# Minibinder mutations against an Acidobacteriota DUF721 domain-containing protein

Target sequence: MPAALMELLRTTPLSVGKVGFAWRAVVGPAIERATSVKLEGDMLIVETTSPQWANEIRRSSATILMRLESFLGKDVVKSITVRRHHR

Starting binder: SEEEEESEEERERRRERERRQAIRNLRKFRRILKRMLRELERRDGSPAGRRLIRRIRRAIREIERILENPDATAEDYNNAFDRHLFLLADILQN

Modelled complex:
């Protein structure tokens, strides 16, 4: 990823697009396509219908948070909550 | 009332500041896209590279179109940034 794009992402206001871009960059296209994300305050809410992806995201949440910080800055995302989207 | 008028003036000034900032950000993004385009055109003749080049050119044209729109709002500029950022993420994964 070009260094200039990273600089722009760090210096622009937080947005839905930045959160989505950072999520896909961190977890990859397979997980991103199987999930939806919303940032509420400093909590990233991740929804998925896949128990396998939910478990993987929970297990990896410390690593995911660390990597999201490089895209979004310190103190933007402090926690990840995974919700199942089942009836 | 005096306070209502000052509050509305403050809101209008805030909206205009946000609009100018959104324009600056979208212009910075356009510069980045143009640099990426030049680098790809020098180095990549593959079918995937040509698809990426076409998508970047389209993004630049759409950004230029909205920057020339005198009626565009901060929301319009920010949505353009977010839309093309998402498209770029898809392109970079291929």

All structures and binding outcomes here are computed predictions, not measurements.

## N78Y

Predicted affinity for the target after N78Y: improved. In binder helix 3, N78 makes no lasting contact, whereas tyrosine rests against target loop residues T12 and P13. Aromatic rings pair well with proline, which likely explains the gain. This mutant becomes the template, the best design so far, on which the next is built.

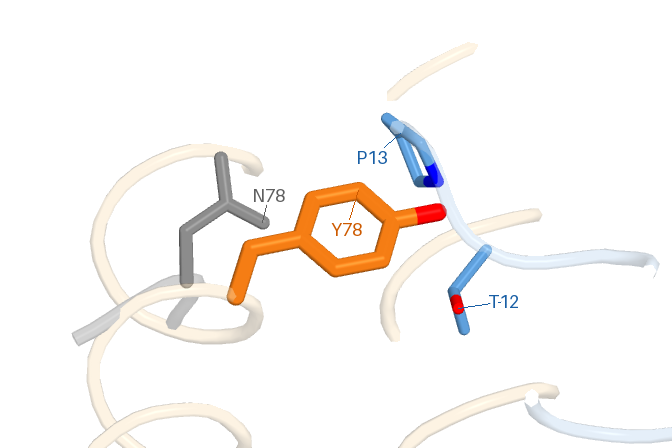
N78Y beside target T12 and P13, with the old side chain gray, the new one orange and target residues blue. Dashes in these pictures mark polar contacts in a single prediction; some don't hold up in repeat predictions, and the text doesn't count them.

## E3D/L88V/Q93E

Model output for E3D/L88V/Q93E: greatly improved binding. In helix 3, Q93 only grazes the target, while E93 forms a salt bridge with target R24 and lies against P29. V88 meets target F21 where leucine met L5. Binder loop position 3 has no stable contact either way. The charge pair is a plausible cause, though no mutation is isolated. All three enter the template.

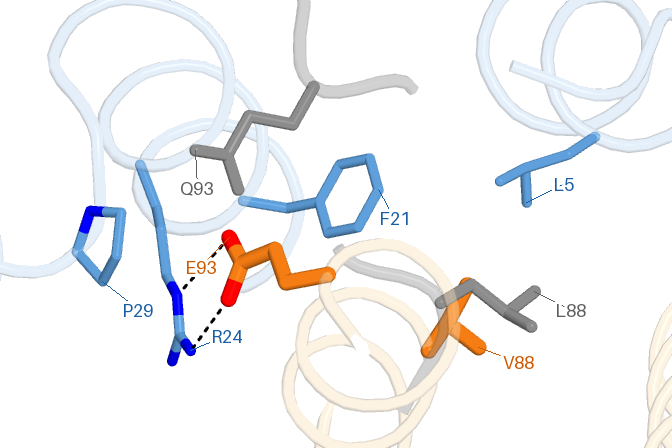
Q93E and L88V near target L5, F21, R24 and P29, with the old binder laid onto the new pose.

## L85F

In silico, L85F should sharply lower affinity. Binder L85, in helix 3, nestles against target G17, K18 and F21. Phenylalanine keeps F21 but trades the others for L5 and L9, and binder N25 loses target L8 and T12. The ring seems to fit poorly and shift the interface. The template keeps leucine.

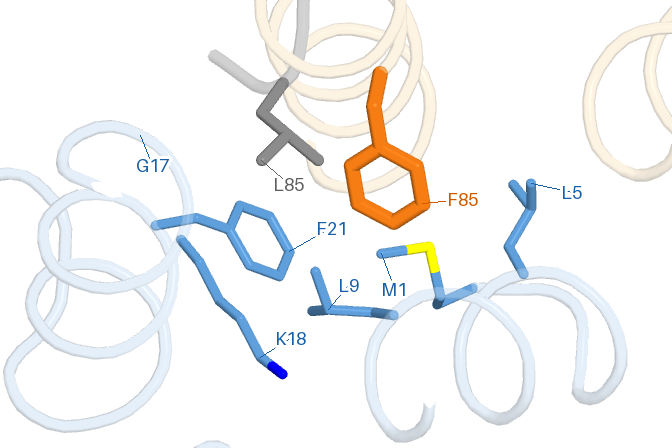
L85F among target M1, L5, L9, G17, K18 and F21.

## M36V/L85Y

Consider M36V/L85Y. Relative to the template, predicted affinity is much lower. The mutant cannot be placed reliably on the target, so its contacts are unknown. M36, in binder helix 1, only brushes target P2, making the bulky tyrosine at 85 the likelier cause. Neither mutation is kept.

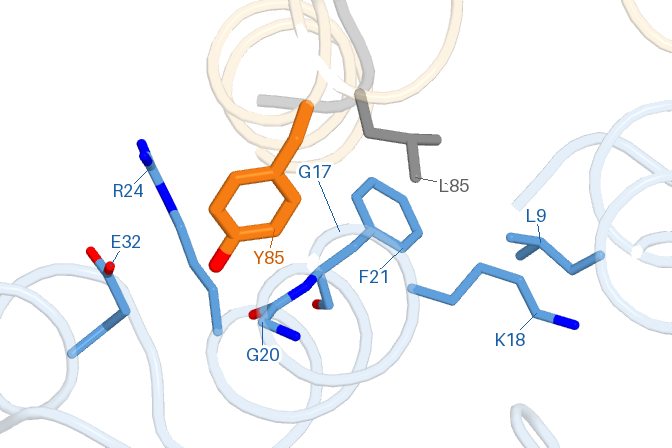
L85Y laid onto the template's pose, near target G17, K18, F21 and neighbors.

## Y78H/L85S/L92I

Introduced into the template, Y78H/L85S/L92I produces a large predicted loss in binding, with no dependable pose. Serine gives up most of leucine's nonpolar surface. The other mutations alter binder residues that cover target T12 and P13 (Y78) and M1 and P2 (L92), so the blame cannot be assigned. All are dropped.

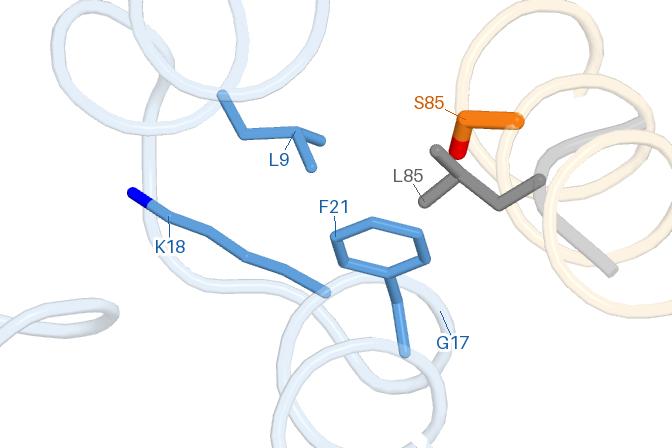
L85S with target L9, G17, K18 and F21.

## L85E

Predicted affinity after L85E: greatly reduced. The binder's placement becomes uncertain. Although target K18 is nearby, a carboxylate is probably costly to bury against G17 and F21, where leucine sits. The template stands.

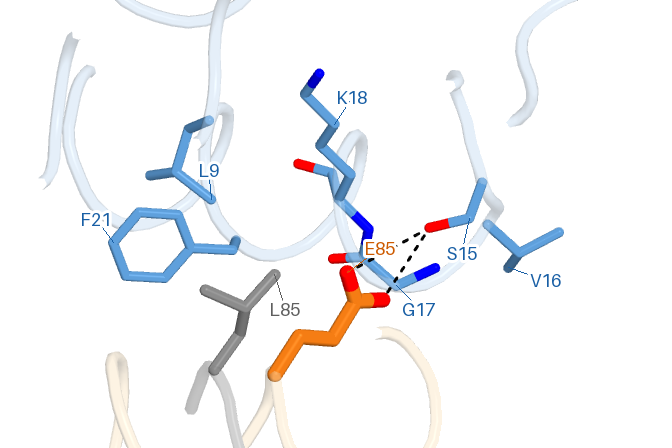
L85E near target L9, S15, V16, G17, K18 and F21.

## L85M

Model output for L85M: severely impaired binding. Methionine touches target L9 and F21 but loses G17 and K18, and binder F81 also loses K18. Since even a nonpolar residue of similar size fares badly, the site appears to need leucine's branched shape. L85 stays.

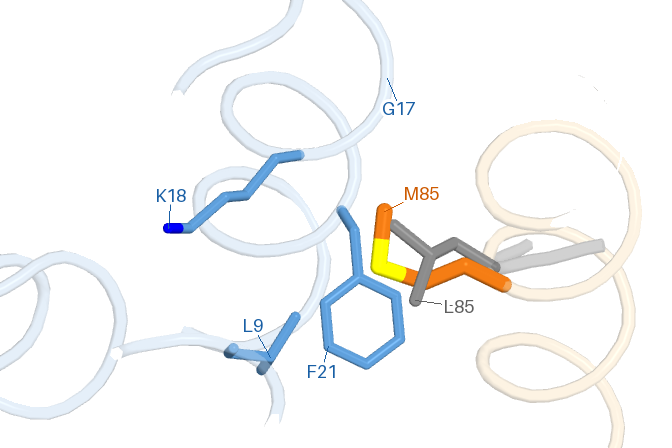
L85M with target L9, G17, K18 and F21.

## F86K/D90N

In silico, F86K/D90N should lower affinity. In helix 3, F86 lies against target G20, F21 and R24, and D90 forms a salt bridge with R24. Lysine brings a positive charge close to that arginine, while neutral asparagine hardly reaches it. Either change could account for the loss, and neither is kept.

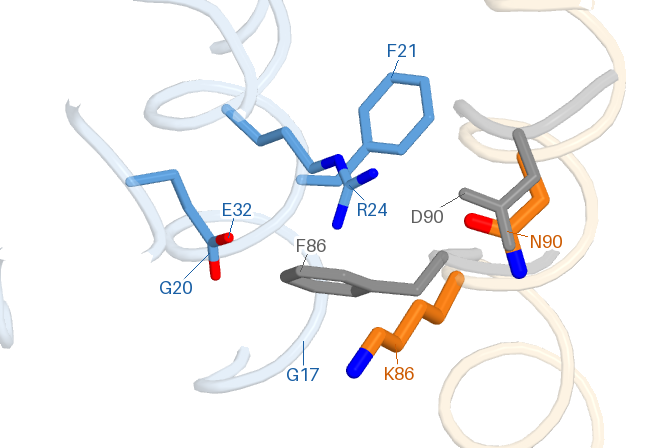
F86K and D90N near target G17, G20, F21, R24 and E32.

## E93R

Consider E93R. Against the template, computed affinity is far lower. The salt bridge to target R24 and the contact with P29 vanish, and the arginine finds no steady partner. This single mutation suggests that an acid at 93 matters, although it mixes loss of attraction with possible repulsion. E93 stays.

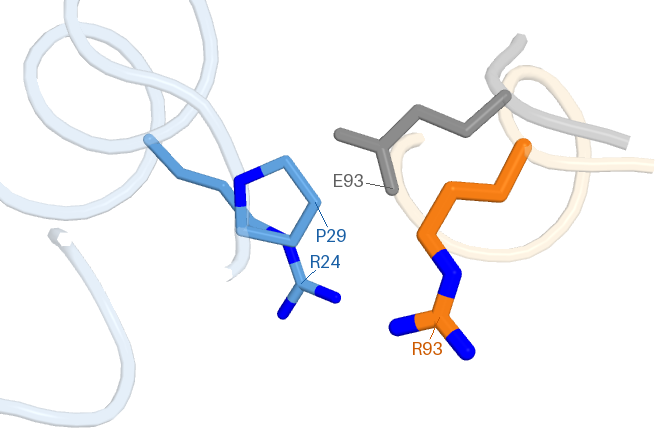
E93R with target R24 and P29.

## F81L/E93R

Introduced into the template, F81L/E93R produces a steep predicted loss in binding. F81, in binder helix 3, spans target L8, T12 and K18, whereas leucine reaches only L8. R93 again lacks the bridge to target R24. E93R alone is already very damaging, so the effect of F81L is unclear. Both are dropped.

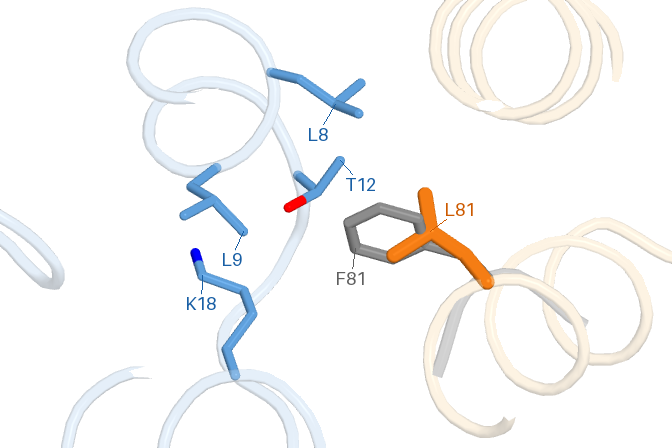
F81L with target L8, L9, T12 and K18.

## F29V

Predicted affinity after F29V: much reduced. F29, in binder helix 1, presses against target L8, and with valine no reliable pose emerges. The shorter side chain may leave a gap at the interface or weaken the binder's own core. The template keeps F29.

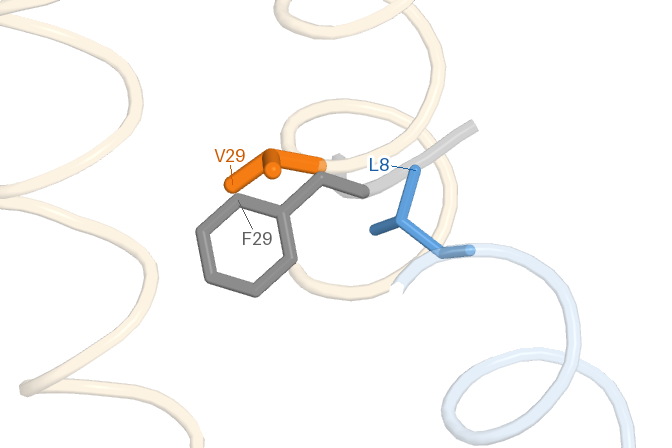
F29V beside target L8.

## L92N

Model output for L92N: impaired binding. Near the end of binder helix 3, L92 covers target M1 and P2, while asparagine only skims M1. A polar amide likely suits these nonpolar residues poorly, and small contact gains elsewhere do not compensate. L92 is retained.

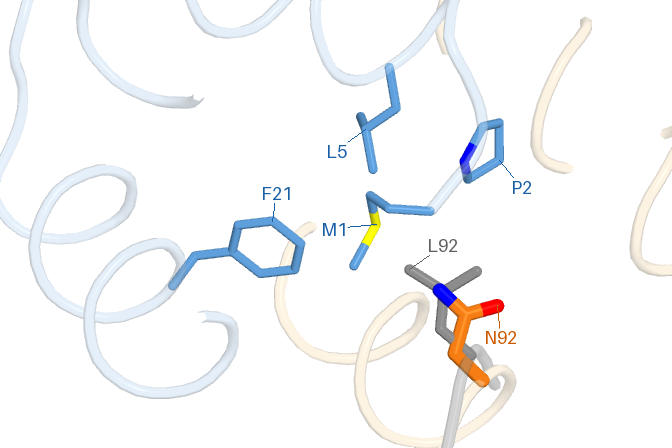
L92N near target M1, P2, L5 and F21.

## N25D/F86P

In silico, N25D/F86P should raise affinity. D25, in binder helix 1, touches target L8 and T12 just as asparagine does. P86 gives up phenylalanine's contacts with target G20 and F21 and scarcely meets R24. Target P2 passes from binder L92 to M36. These contacts do not explain the gain, and proline usually strains a helix. Both mutations enter the template, with neither separately credited.

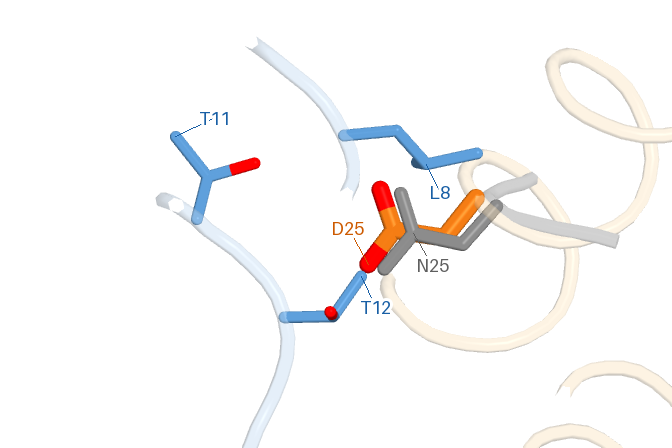
N25D with target L8, T11 and T12.

## I32A/D82E/L85Y

Consider I32A/D82E/L85Y. Relative to the new template, predicted affinity is far lower, and the pose is unresolved. Alanine shortens a helix 1 side chain that contacts target A4 and L5. Glutamate lengthens one in helix 3 that hydrogen-bonds to target S15 and the G17 backbone. Replacing L85 could be enough by itself, so little is learned about the other positions. None is kept.

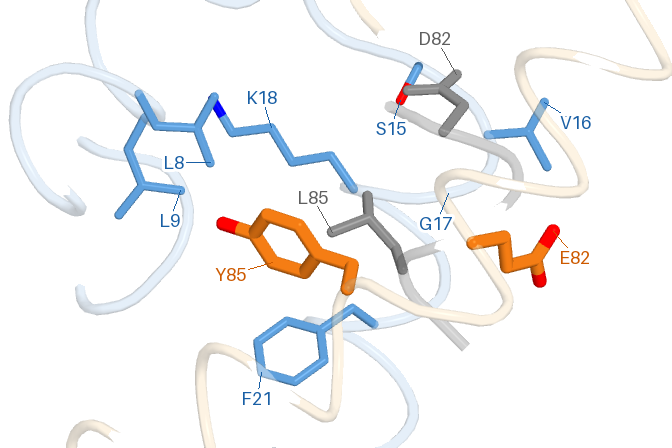
L85Y and D82E near target S15, G17, K18, F21 and neighbors.

## F81M

Introduced into the template, F81M produces no net change in predicted binding. Methionine holds target L8 but lets go of T12 and K18, while binder L92 regains target P2. Nonpolar contact with L8 may be most of what this position needs. The template keeps F81.

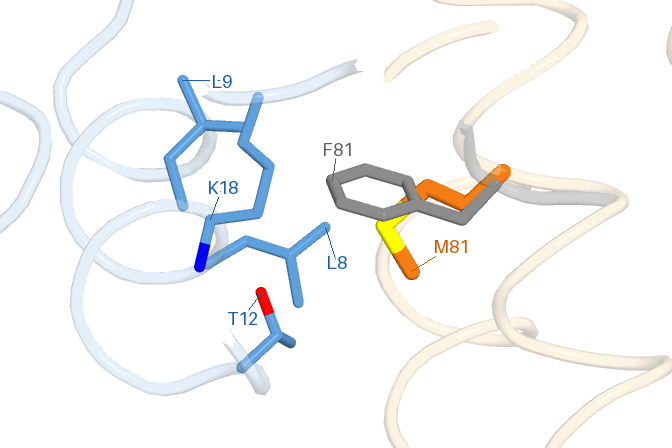
F81M with target L8, L9, T12 and K18.

## F81L/A89Y

Predicted affinity after F81L/A89Y: greatly reduced. In helix 3, A89 sits against target F21 and R24. Tyrosine adds hydrogen bonds to the target backbone at F21 and A25, but binder D90 loses its bridge to R24, E93 leaves P29 and L85 leaves G17. The ring may wedge the helix away, though L81, now only grazing target L8 and T12, could contribute. Both are dropped.

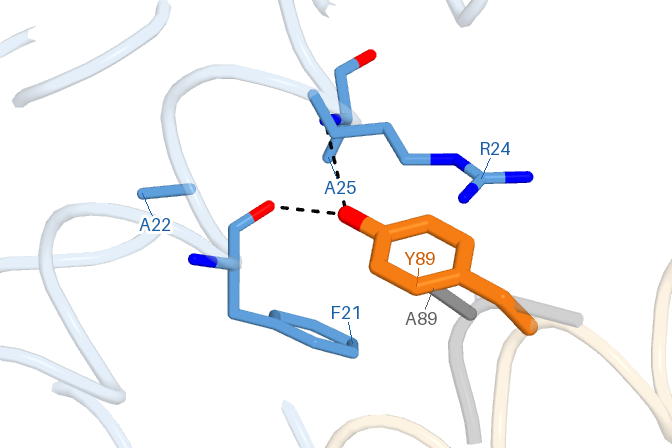
A89Y with target F21, A22, R24 and A25.

## Final design

The best design carries E3D/N25D/N78Y/F86P/L88V/E93 in place of the starting E3, N25, N78, F86, L88 and Q93. It has a confidently modelled interface and is predicted to bind far better than the starting binder.

Final sequence: SEDEEESEEERERRRERERRQAIRDLRKFRRILKRMLRELERRDGSPAGRRLIRRIRRAIREIERILENPDATAEDYYNAFDRHLPLVADILEN

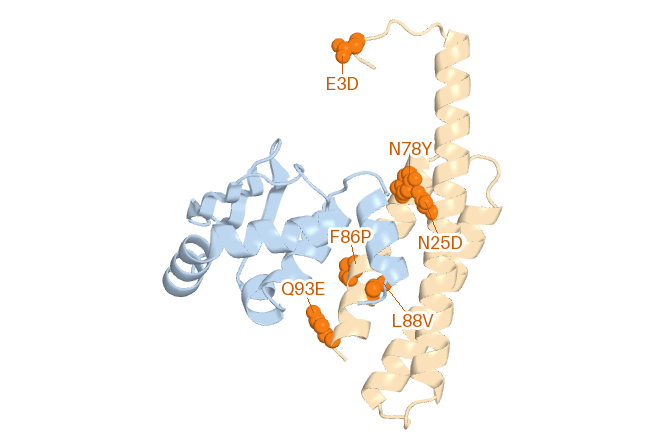
The final complex, with the target pale blue, the binder pale orange and side chains that differ from the start as orange spheres.

## What the target wants

The predictions favor a close nonpolar fit, flanked by acids. Binder L85 lies against target L9, G17, K18 and F21, and every mutant replacing it fares much worse. They also favor phenylalanine at 29 against target L8, tyrosine at 78 against T12 and P13, and leucine at 92 against M1. Position 81 accepts phenylalanine or methionine, and the ring at 86 appears dispensable, at least alongside N25D.

Binder E93 and D90 pair with target R24, with the firmer evidence for E93. Binder D82 hydrogen-bonds to target S15 and G17, but is never tested alone.

The predictions argue against positive charge near target R24, a small side chain at binder position 29, a polar one at 92 and, less certainly, bulk at 89, where new hydrogen bonds come with the loss of established contacts.